Biochemist: What surface does this 93-residue minibinder cover on its target, the 16S rRNA methyltransferase RsmD from bacterium SM23_31?

The target sequence is: MKVNAGRYKGTPIKVSSDTAVRPTTGKIREWIFQILEPYIPGSRFLDLFAGTGIMGIEAISRGSKFAVFVDNATCVLIRKNLRNVNQVANTKIINEEVVHFLRRRHSTKFSFHIINADPPYNYDRFSQLLKAISHTRLLLDGGFFVLEHGQHSRINIPDTFISVLREKTFGETQVTIFKKGEL

The starting binder is: MKKKKIVEPIDLKNDEDFQIMNLLFLLDDYLEGFENGKYDEIIMNLKTKLSEEKIKEIVKETVKEMNPNLDFKLKKLKNGEFELTVYDKKKKQ

Backbone model:
């Protein structure tokens, strides 16, 4: 798998050789970044359930200011892939379970323009994830939250501050792009 | 009590926004140790572009929210780095 566009286009990204870690497909990645294209330059990007790190690396390649990667299983792989693109200065890797990271008291006072989440296939904490994204200052007003989830997952959005901008199905996977309201 | 932690010197790196983020993440990482009883004092050397005033602002707000028994000292070193000490006031008496 490789970076699709930008400064590091064509750079190979290593996948796990011995785990069920499944990176976001090139088709899904291209669709997401086409929609977000005008918002990527200069953005602060957060990659939750980062896996290989491909989403955050693609964002940096396309002009994001920096990226933060959160994963509790794949930090060695992410670090290796960041070395392959020579991206030490503009990145931070957090070895932590995502819901626990989102409950941090002080880190969530820092805000991102774009947050991506690709949780495990049978992830069952979507309401906690959405609540954290809408109720902390982690996502800027007018910012975007990208969620990759199972086509049949029920996503309940009780908060009026986050709404669906775009969604698309890719086989058994649905990708939903939310926008946080501006008051 | 003498549960003192000396952290290896930390370069916050990059531009000002990234350094603010790193400082916040660093404080979350280490201040939890006071609540868990891992240490009563922590000392960190910070290489940073942040002003003394900005560091004090962030640290004061963070320490105050974590535990009213915590306080801090910030010292600018000859090499331009900062020495941040966070400590439990009750354990110093």
């Amino acid at each position: 798998m490789k970076v699709n566009a930008g400064r590091y286009k064509g750079t190979p990204i290593k996948v796990s050789s011995d785990t069920a870690v499944r990176p976001t497909t090139g088709k899904i990645r291209e669709w997401i970044f086409q929609i977000l294209e005008p918002y990527i330059p200069g953005s602060r990007f957060l990659d939750l359930f980062a896996g290989t790190g491909i989403m955050g690396i693609e964002a940096i390649s396309r002009g994001s200011k920096f990226a933060v990667f959160v994963d509790n299983a794949t930090c060695v792989l992410i670090r290796k892939n960041l070395r392959n693109v020579n991206q030490v200065a503009n990145t931070k890797i957090i070895n932590e379970e995502v819901v626990h990271f989102l409950r941090r008291r002080h880190s969530t006072k820092f805000s991102f323009h774009i947050i991506n989440a690709d949780p495990p296939y049978n992830y069952d904490r979507f309401s906690q994830l959405l609540k954290a994204i809408s109720h902390t200052r982690l996502l800027l007003d007018g910012g975007f939250f990208v969620l990759e989830h199972g086509q049949h997952s029920r996503i309940n959005i009780p908060d009026t501050f986050i709404s669906v901008l775009r969604e698309k199905t890719f086989g058994e996977t649905q990708v939903t792009i939310f926008k946080k309201g501006e008051l | 009590m003498k549960k003192k932690k000396i952290v290896e010197p930390i370069d916050l790196k990059n531009d000002e926004d990234f350094q603010i983020m790193n400082l916040l993440f660093l404080l979350d990482d280490y201040l939890e140790g006071f609540e868990n009883g891992k240490y009563d004092e922590i000392i960190m050397n910070l290489k940073t572009k942040l002003s003394e005033e900005k560091i004090k602002e962030i640290v004061k707000e963070t320490v105050k929210e974590m535990n009213p028994n915590l306080d801090f000292k910030l010292k600018k070193l000859k090499n331009g780095e900062f020495e941040l000490t966070v400590y439990d006031k009750k354990k110093k008496q």

Structural biologist: It covers a patch of strands, a neighboring helix and the loop that follows. There, hydrophobic target residues such as Phe66, Val68, Ile94 and Phe101 lie among basic ones, including Arg44, Lys65, Arg104 and Lys109. The binder's first helix spans the patch, and its second meets the loop. All the structures and outcomes here are computed rather than measured.

Biochemist: Call the best design so far the parent. How does phenylalanine 25 to histidine compare with it?

Structural biologist: Predicted binding is weaker. In the binder's first helix, Phe25 rests against target Lys92, Ile94, Phe101 and Ser107. Histidine keeps only Lys92 and Ile94, suggesting that a smaller, more polar ring fills this site poorly.

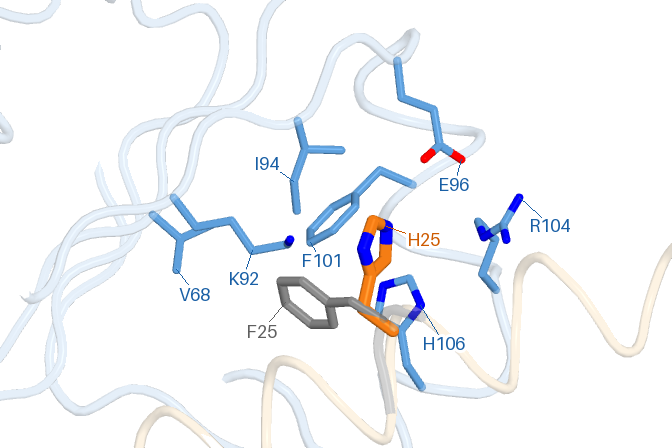
Phenylalanine 25 to histidine near target Lys92, Ile94 and Phe101, with the old side chain gray, the new one orange and target residues blue. The close-ups each come from a single predicted structure, whose polar contacts are dashed; only those that persist from model to model count as bonds in the text.

Biochemist: What about methionine 21 to aspartate, a turn earlier?

Structural biologist: Predicted affinity decreases. Binder Met21 nestles among target Phe66, Val68, Lys92 and Phe110. The variant cannot be placed reliably, but burying a charge in such greasy surroundings is probably costly.

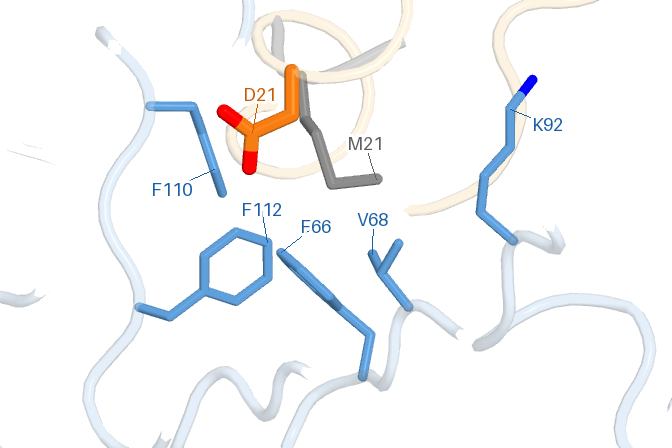
Methionine 21 to aspartate, overlaid on the parent's pose, with target Phe66, Val68 and Phe110.

Biochemist: And phenylalanine 25 to tyrosine?

Structural biologist: Predicted affinity is about the same, so the parent stays. Tyrosine keeps all of phenylalanine's target partners, including Phe101. The site seems to suit a six-membered aromatic ring, with or without a hydroxyl.

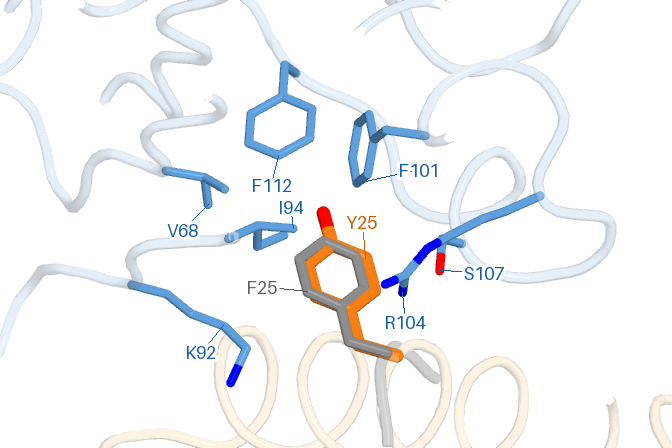
Phenylalanine 25 to tyrosine, beside target Lys92, Ile94, Phe101 and Ser107.

Biochemist: How does aspartate 17 to glutamate fare?

Structural biologist: It is level with the parent by the score and is not kept. Asp17, in the binder's first helix, forms salt bridges with target Arg44 and Lys65. Glutamate holds only Lys65, though a new bridge from binder Glu32 to target Arg104 may compensate.

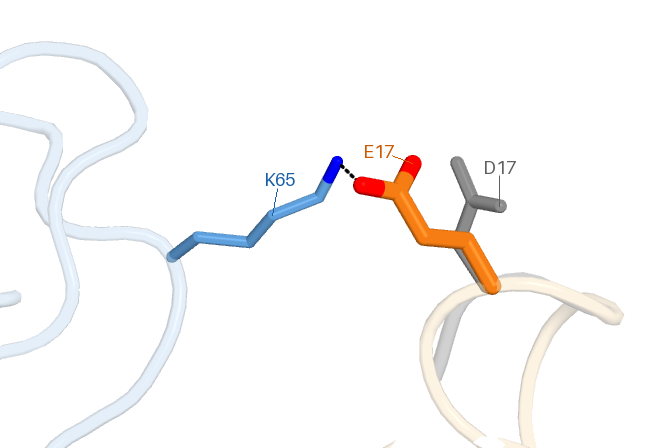
Aspartate 17 to glutamate near target Lys65, with the parent overlaid on the variant's pose.

Biochemist: And aspartate 17 to valine?

Structural biologist: That variant is predicted to bind far more weakly. It has no trustworthy pose, but valine cannot pair with target Arg44 or Lys65. Since glutamate is tolerated, the negative charge is probably what matters.

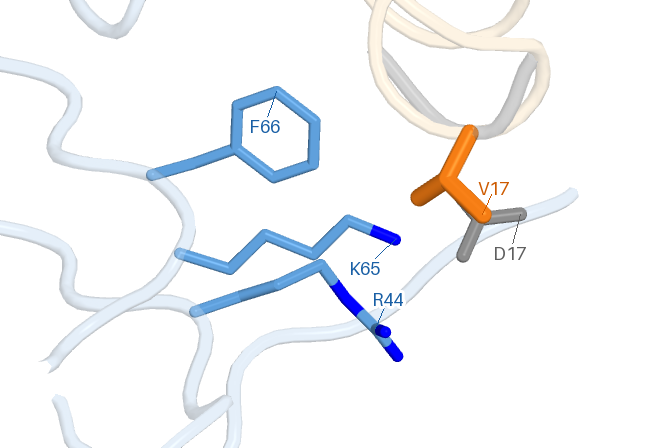
Aspartate 17 to valine, with target Arg44, Lys65 and Phe66.

Biochemist: In the second helix, what does glutamate 65 to lysine do?

Structural biologist: Predicted binding hardly changes, and the parent stands. Binder Glu65 has a salt bridge to target Lys109 and a backbone hydrogen bond to target Arg105. Lysine loses both and sits near the positive charges of target Lys109 and Arg137. New contacts elsewhere, including a bridge from binder Asp29 to target Arg105, may offset that.

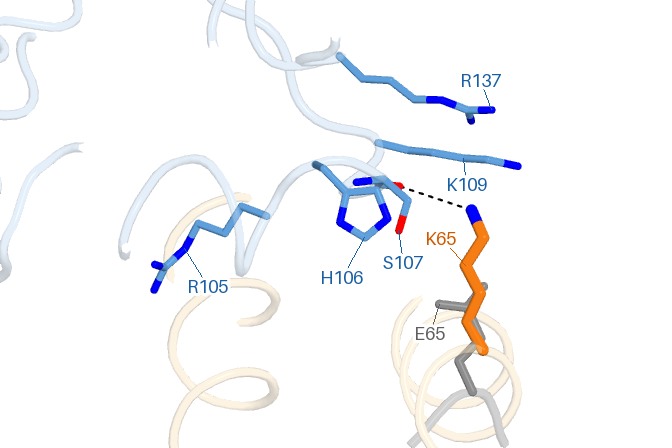
Glutamate 65 to lysine, near target Arg105, Lys109 and Arg137.

Biochemist: What about its neighbor, methionine 66 to lysine?

Structural biologist: Predicted affinity increases, and this variant becomes the parent. Methionine only grazes target Arg105 and His106, and lysine just brushes His106, so the local contacts do not explain the gain. Elsewhere the packing shifts: binder Leu24 moves from target His106 to Ser107 and Lys109, and binder Phe25 trades target Ser107 for Arg105.

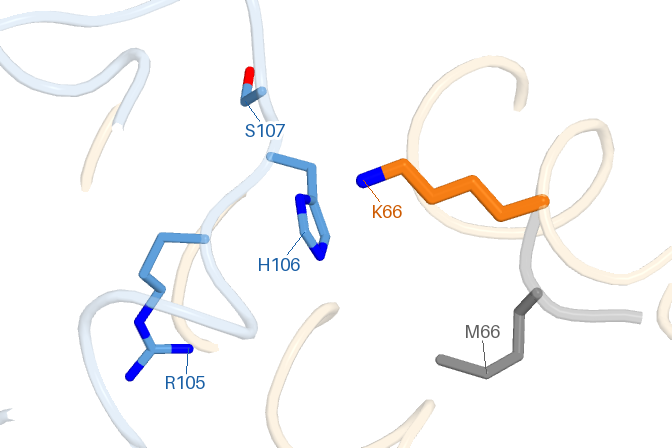
Methionine 66 to lysine, with target Arg105, His106 and Ser107.

Biochemist: Back in the first helix, how does aspartate 28 to glutamate do?

Structural biologist: The swap is predicted to stabilize the complex and is carried forward with Lys66. In the parent, binder Asp28 forms a salt bridge with target Arg105. Glutamate keeps it and gives up a backbone hydrogen bond to target Arg104, but now lies against target His106 and hydrogen-bonds to the backbone of His106 and Ser107. The extra methylene plausibly lets it reach the arginine and the loop backbone together.

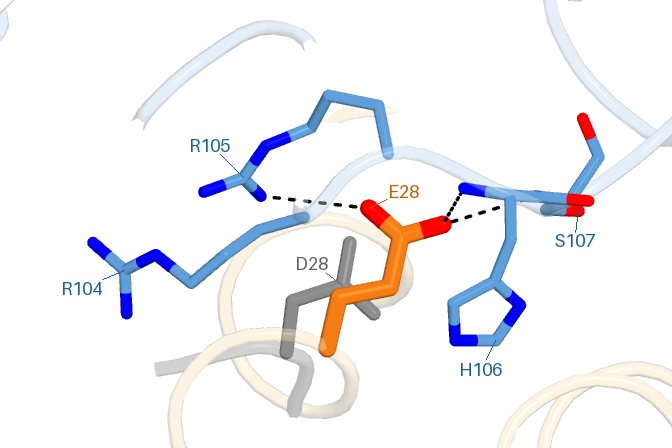
Aspartate 28 to glutamate, alongside target Arg104, Arg105, His106 and Ser107.

Biochemist: And aspartate 29 to proline?

Structural biologist: Predicted affinity decreases sharply. Binder Asp29 pairs with target Arg104 and Arg105, despite the nearby negative charge of target Glu96. The variant's placement is uncertain, but proline removes the acid and probably distorts the first helix, since it lacks a backbone amide hydrogen.

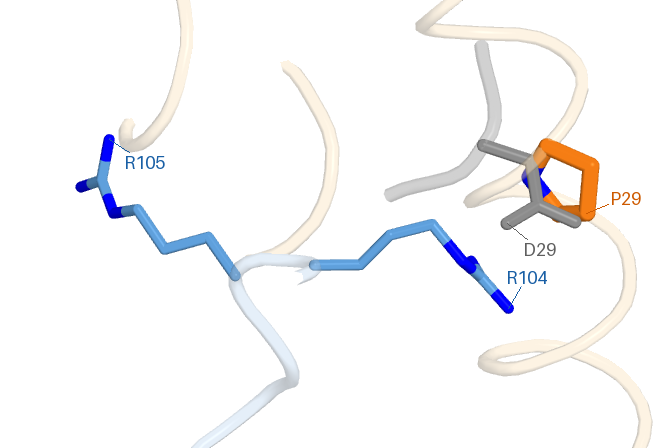
Aspartate 29 to proline, beside target Arg104 and Arg105.

Biochemist: What happens with glutamate 57 to tryptophan?

Structural biologist: Predicted binding is essentially unchanged, so Glu57 stays in the binder's second helix. Tryptophan loses the salt bridge to target Lys109 but still leans on that side chain, and binder Glu61 gains contact with target Thr108. Packing may make up for the lost charge pair.

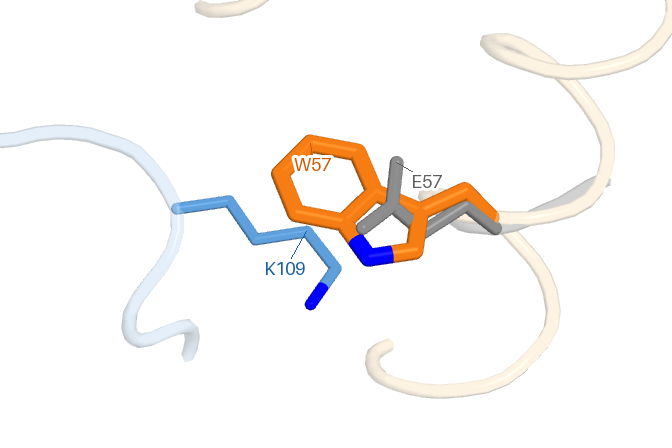
Glutamate 57 to tryptophan, next to target Lys109.

Biochemist: How about phenylalanine 18 to alanine?

Structural biologist: It is far inferior by the score. From the binder's first helix, Phe18 covers target Phe66, Asn90 and Thr91, whereas alanine reaches only Phe66. The salt bridge from binder Asp15 to target Lys65 also disappears. A methyl group likely leaves too much of this surface bare.

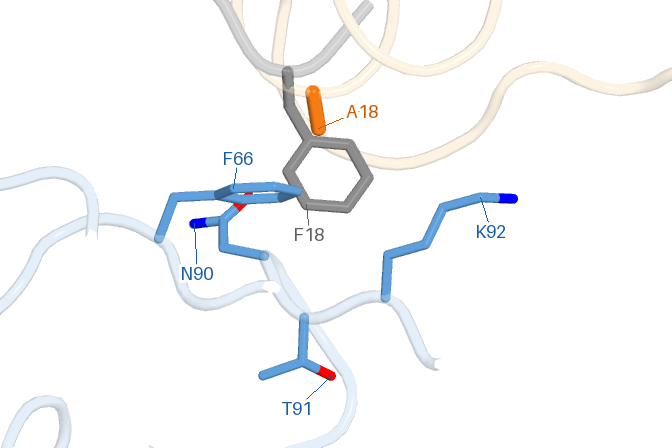
Phenylalanine 18 to alanine, with target Phe66, Asn90 and Thr91.

Biochemist: And leucine 24 to aspartate, in the same helix?

Structural biologist: Predicted binding is much weaker. Binder Leu24 sits against target Ser107, Lys109 and Phe110. Aspartate offers just a hydrogen bond to Ser107, while binder Glu28 loses its bond to that residue's backbone. Stripping water from a carboxylate here probably costs more than the new bond repays.

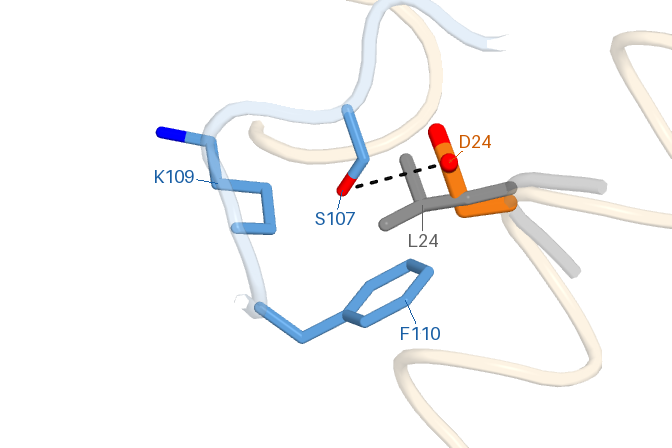
Leucine 24 to aspartate, near target Ser107, Lys109 and Phe110.

Biochemist: What does lysine 66 to arginine do?

Structural biologist: It is predicted to destabilize the complex. In the current parent, binder Lys66 rests on target His106, but arginine only skims target Arg104 and Ser107. Binder Glu28 also loses its hydrogen bond to the His106 backbone. With the charge unchanged, the broader tip of arginine may be the problem.

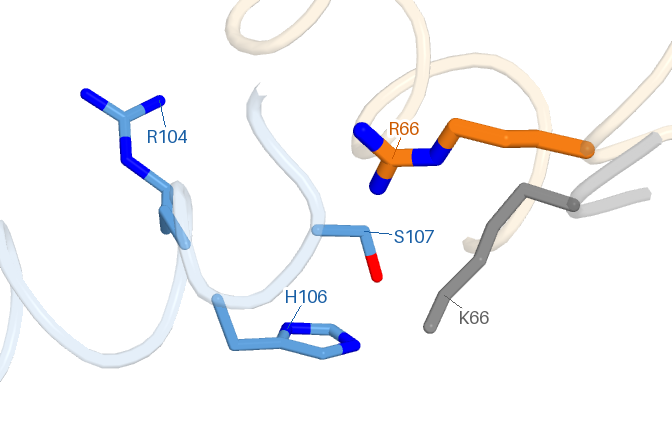
Lysine 66 to arginine, with target Arg104, His106 and Ser107.

Biochemist: How does leucine 24 to valine fare?

Structural biologist: This variant is predicted to bind more tightly and becomes the parent, retaining Glu28 and Lys66. Valine still touches target Ser107 but gives up Lys109 and Phe110, so the contacts offer no clear reason. Taken with the aspartate result, it suggests that being nonpolar matters more here than reach.

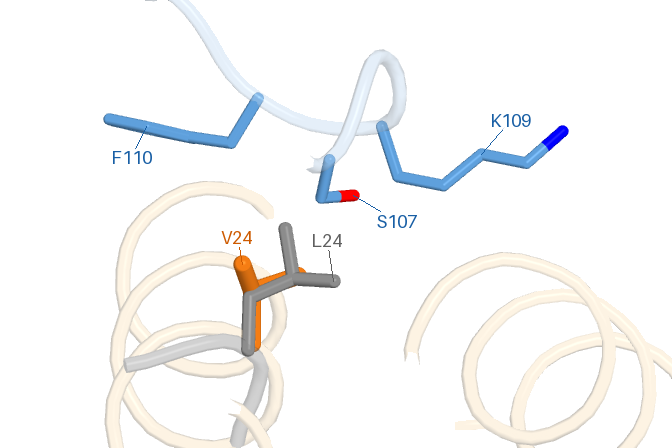
Leucine 24 to valine, beside target Ser107, Lys109 and Phe110.

Biochemist: What about leucine 31 to phenylalanine?

Structural biologist: Predicted affinity holds roughly steady, and leucine stays. Leu31, in the binder's first helix, scarcely reaches target His106, while phenylalanine settles against it. That added contact apparently contributes little.

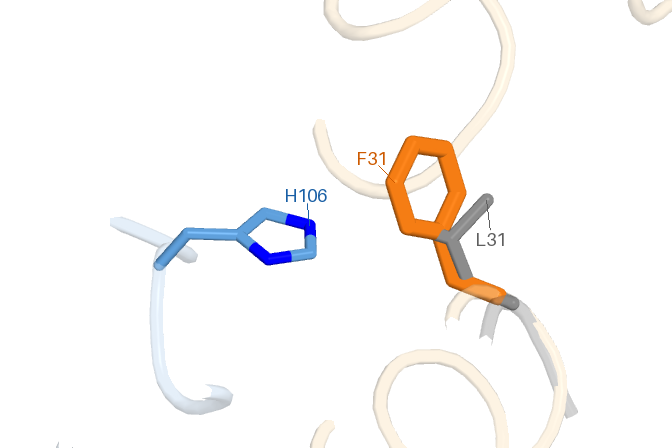
Leucine 31 to phenylalanine, next to target His106.

Biochemist: And glutamate 61 to lysine?

Structural biologist: Predicted affinity decreases greatly. From the binder's second helix, Glu61 hydrogen-bonds to target Ser107 and Thr108, including the Thr108 backbone, and lies against target Lys109. Lysine loses that network and makes only glancing contact with Lys109. It cannot accept those hydrogen bonds, and its charge probably sits poorly by this basic loop.

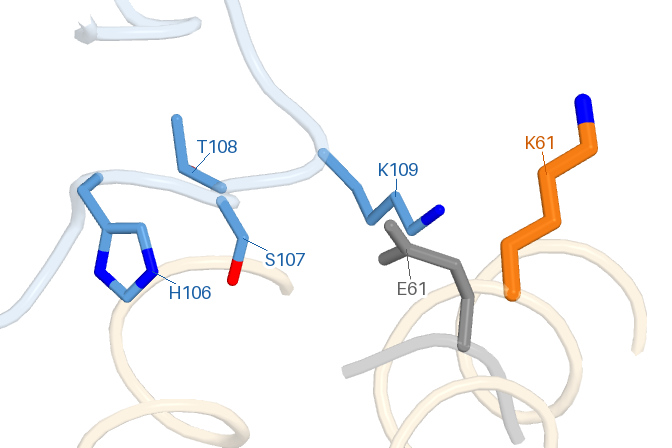
Glutamate 61 to lysine, with target Ser107, Thr108 and Lys109.

Biochemist: How does phenylalanine 18 to leucine compare?

Structural biologist: It is inferior by the score, so Phe18 stays. Like alanine, leucine keeps target Phe66 but loses Asn90 and Thr91. The penalty is milder than alanine's against an earlier parent, suggesting that hydrophobic bulk partly substitutes for the ring.

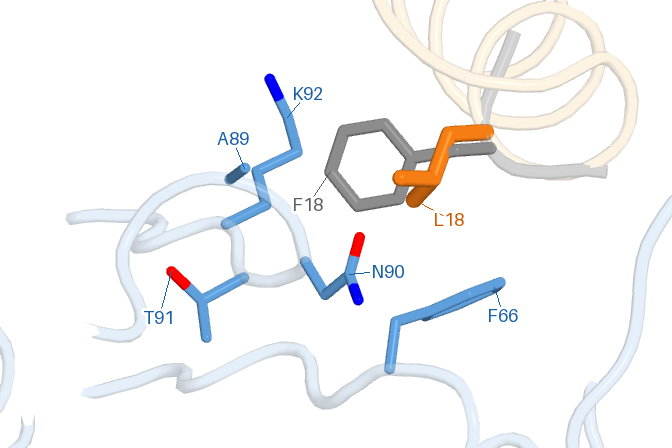
Phenylalanine 18 to leucine, near target Phe66, Asn90 and Thr91.

Biochemist: Which design comes out best overall?

Structural biologist: The one combining leucine 24 to valine, aspartate 28 to glutamate and methionine 66 to lysine. Its predicted binding is far stronger than the starting design's, and its interface is modelled with confidence.

Its sequence is: MKKKKIVEPIDLKNDEDFQIMNLVFLLEDYLEGFENGKYDEIIMNLKTKLSEEKIKEIVKETVKEKNPNLDFKLKKLKNGEFELTVYDKKKKQ

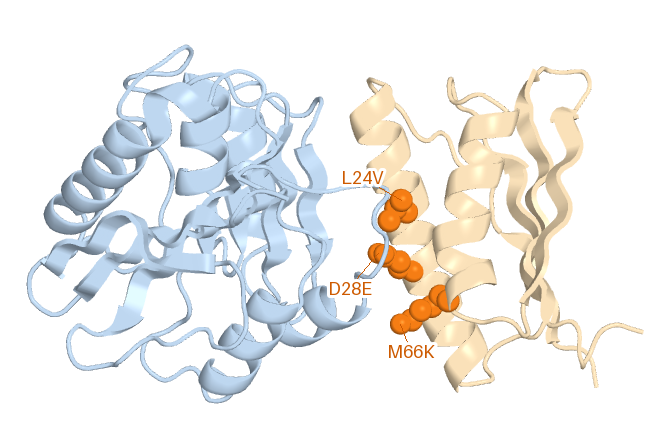
The whole final complex, with the target pale blue, the binder pale orange and side chains that differ from the start as orange spheres.

Biochemist: So what does this target want from a binder?

Structural biologist: The predictions favor a helix with a hydrophobic center and acids at either side. In the center, binder Phe18 and Met21 cover the strands around target Phe66, while phenylalanine or tyrosine at binder position 25 meets target Ile94 and Phe101. A compact nonpolar side chain, valine, does best of those tried at binder position 24.

Around that core, they favor an acid at binder position 17 facing target Lys65, and binder Asp29 facing target Arg104 and Arg105. Glutamates at binder positions 28 and 61 hydrogen-bond to the target loop from His106 to Thr108. Lysine is preferred over methionine or arginine at binder position 66, for less certain reasons, while positions 31, 57 and 65 tolerate the swaps tried.

On the binder, the predictions argue against shrinking the aromatics at 18 and 25, putting aspartate at 21 or 24, removing the acid at 17, reversing the charge at 61, or placing proline in the helix at 29.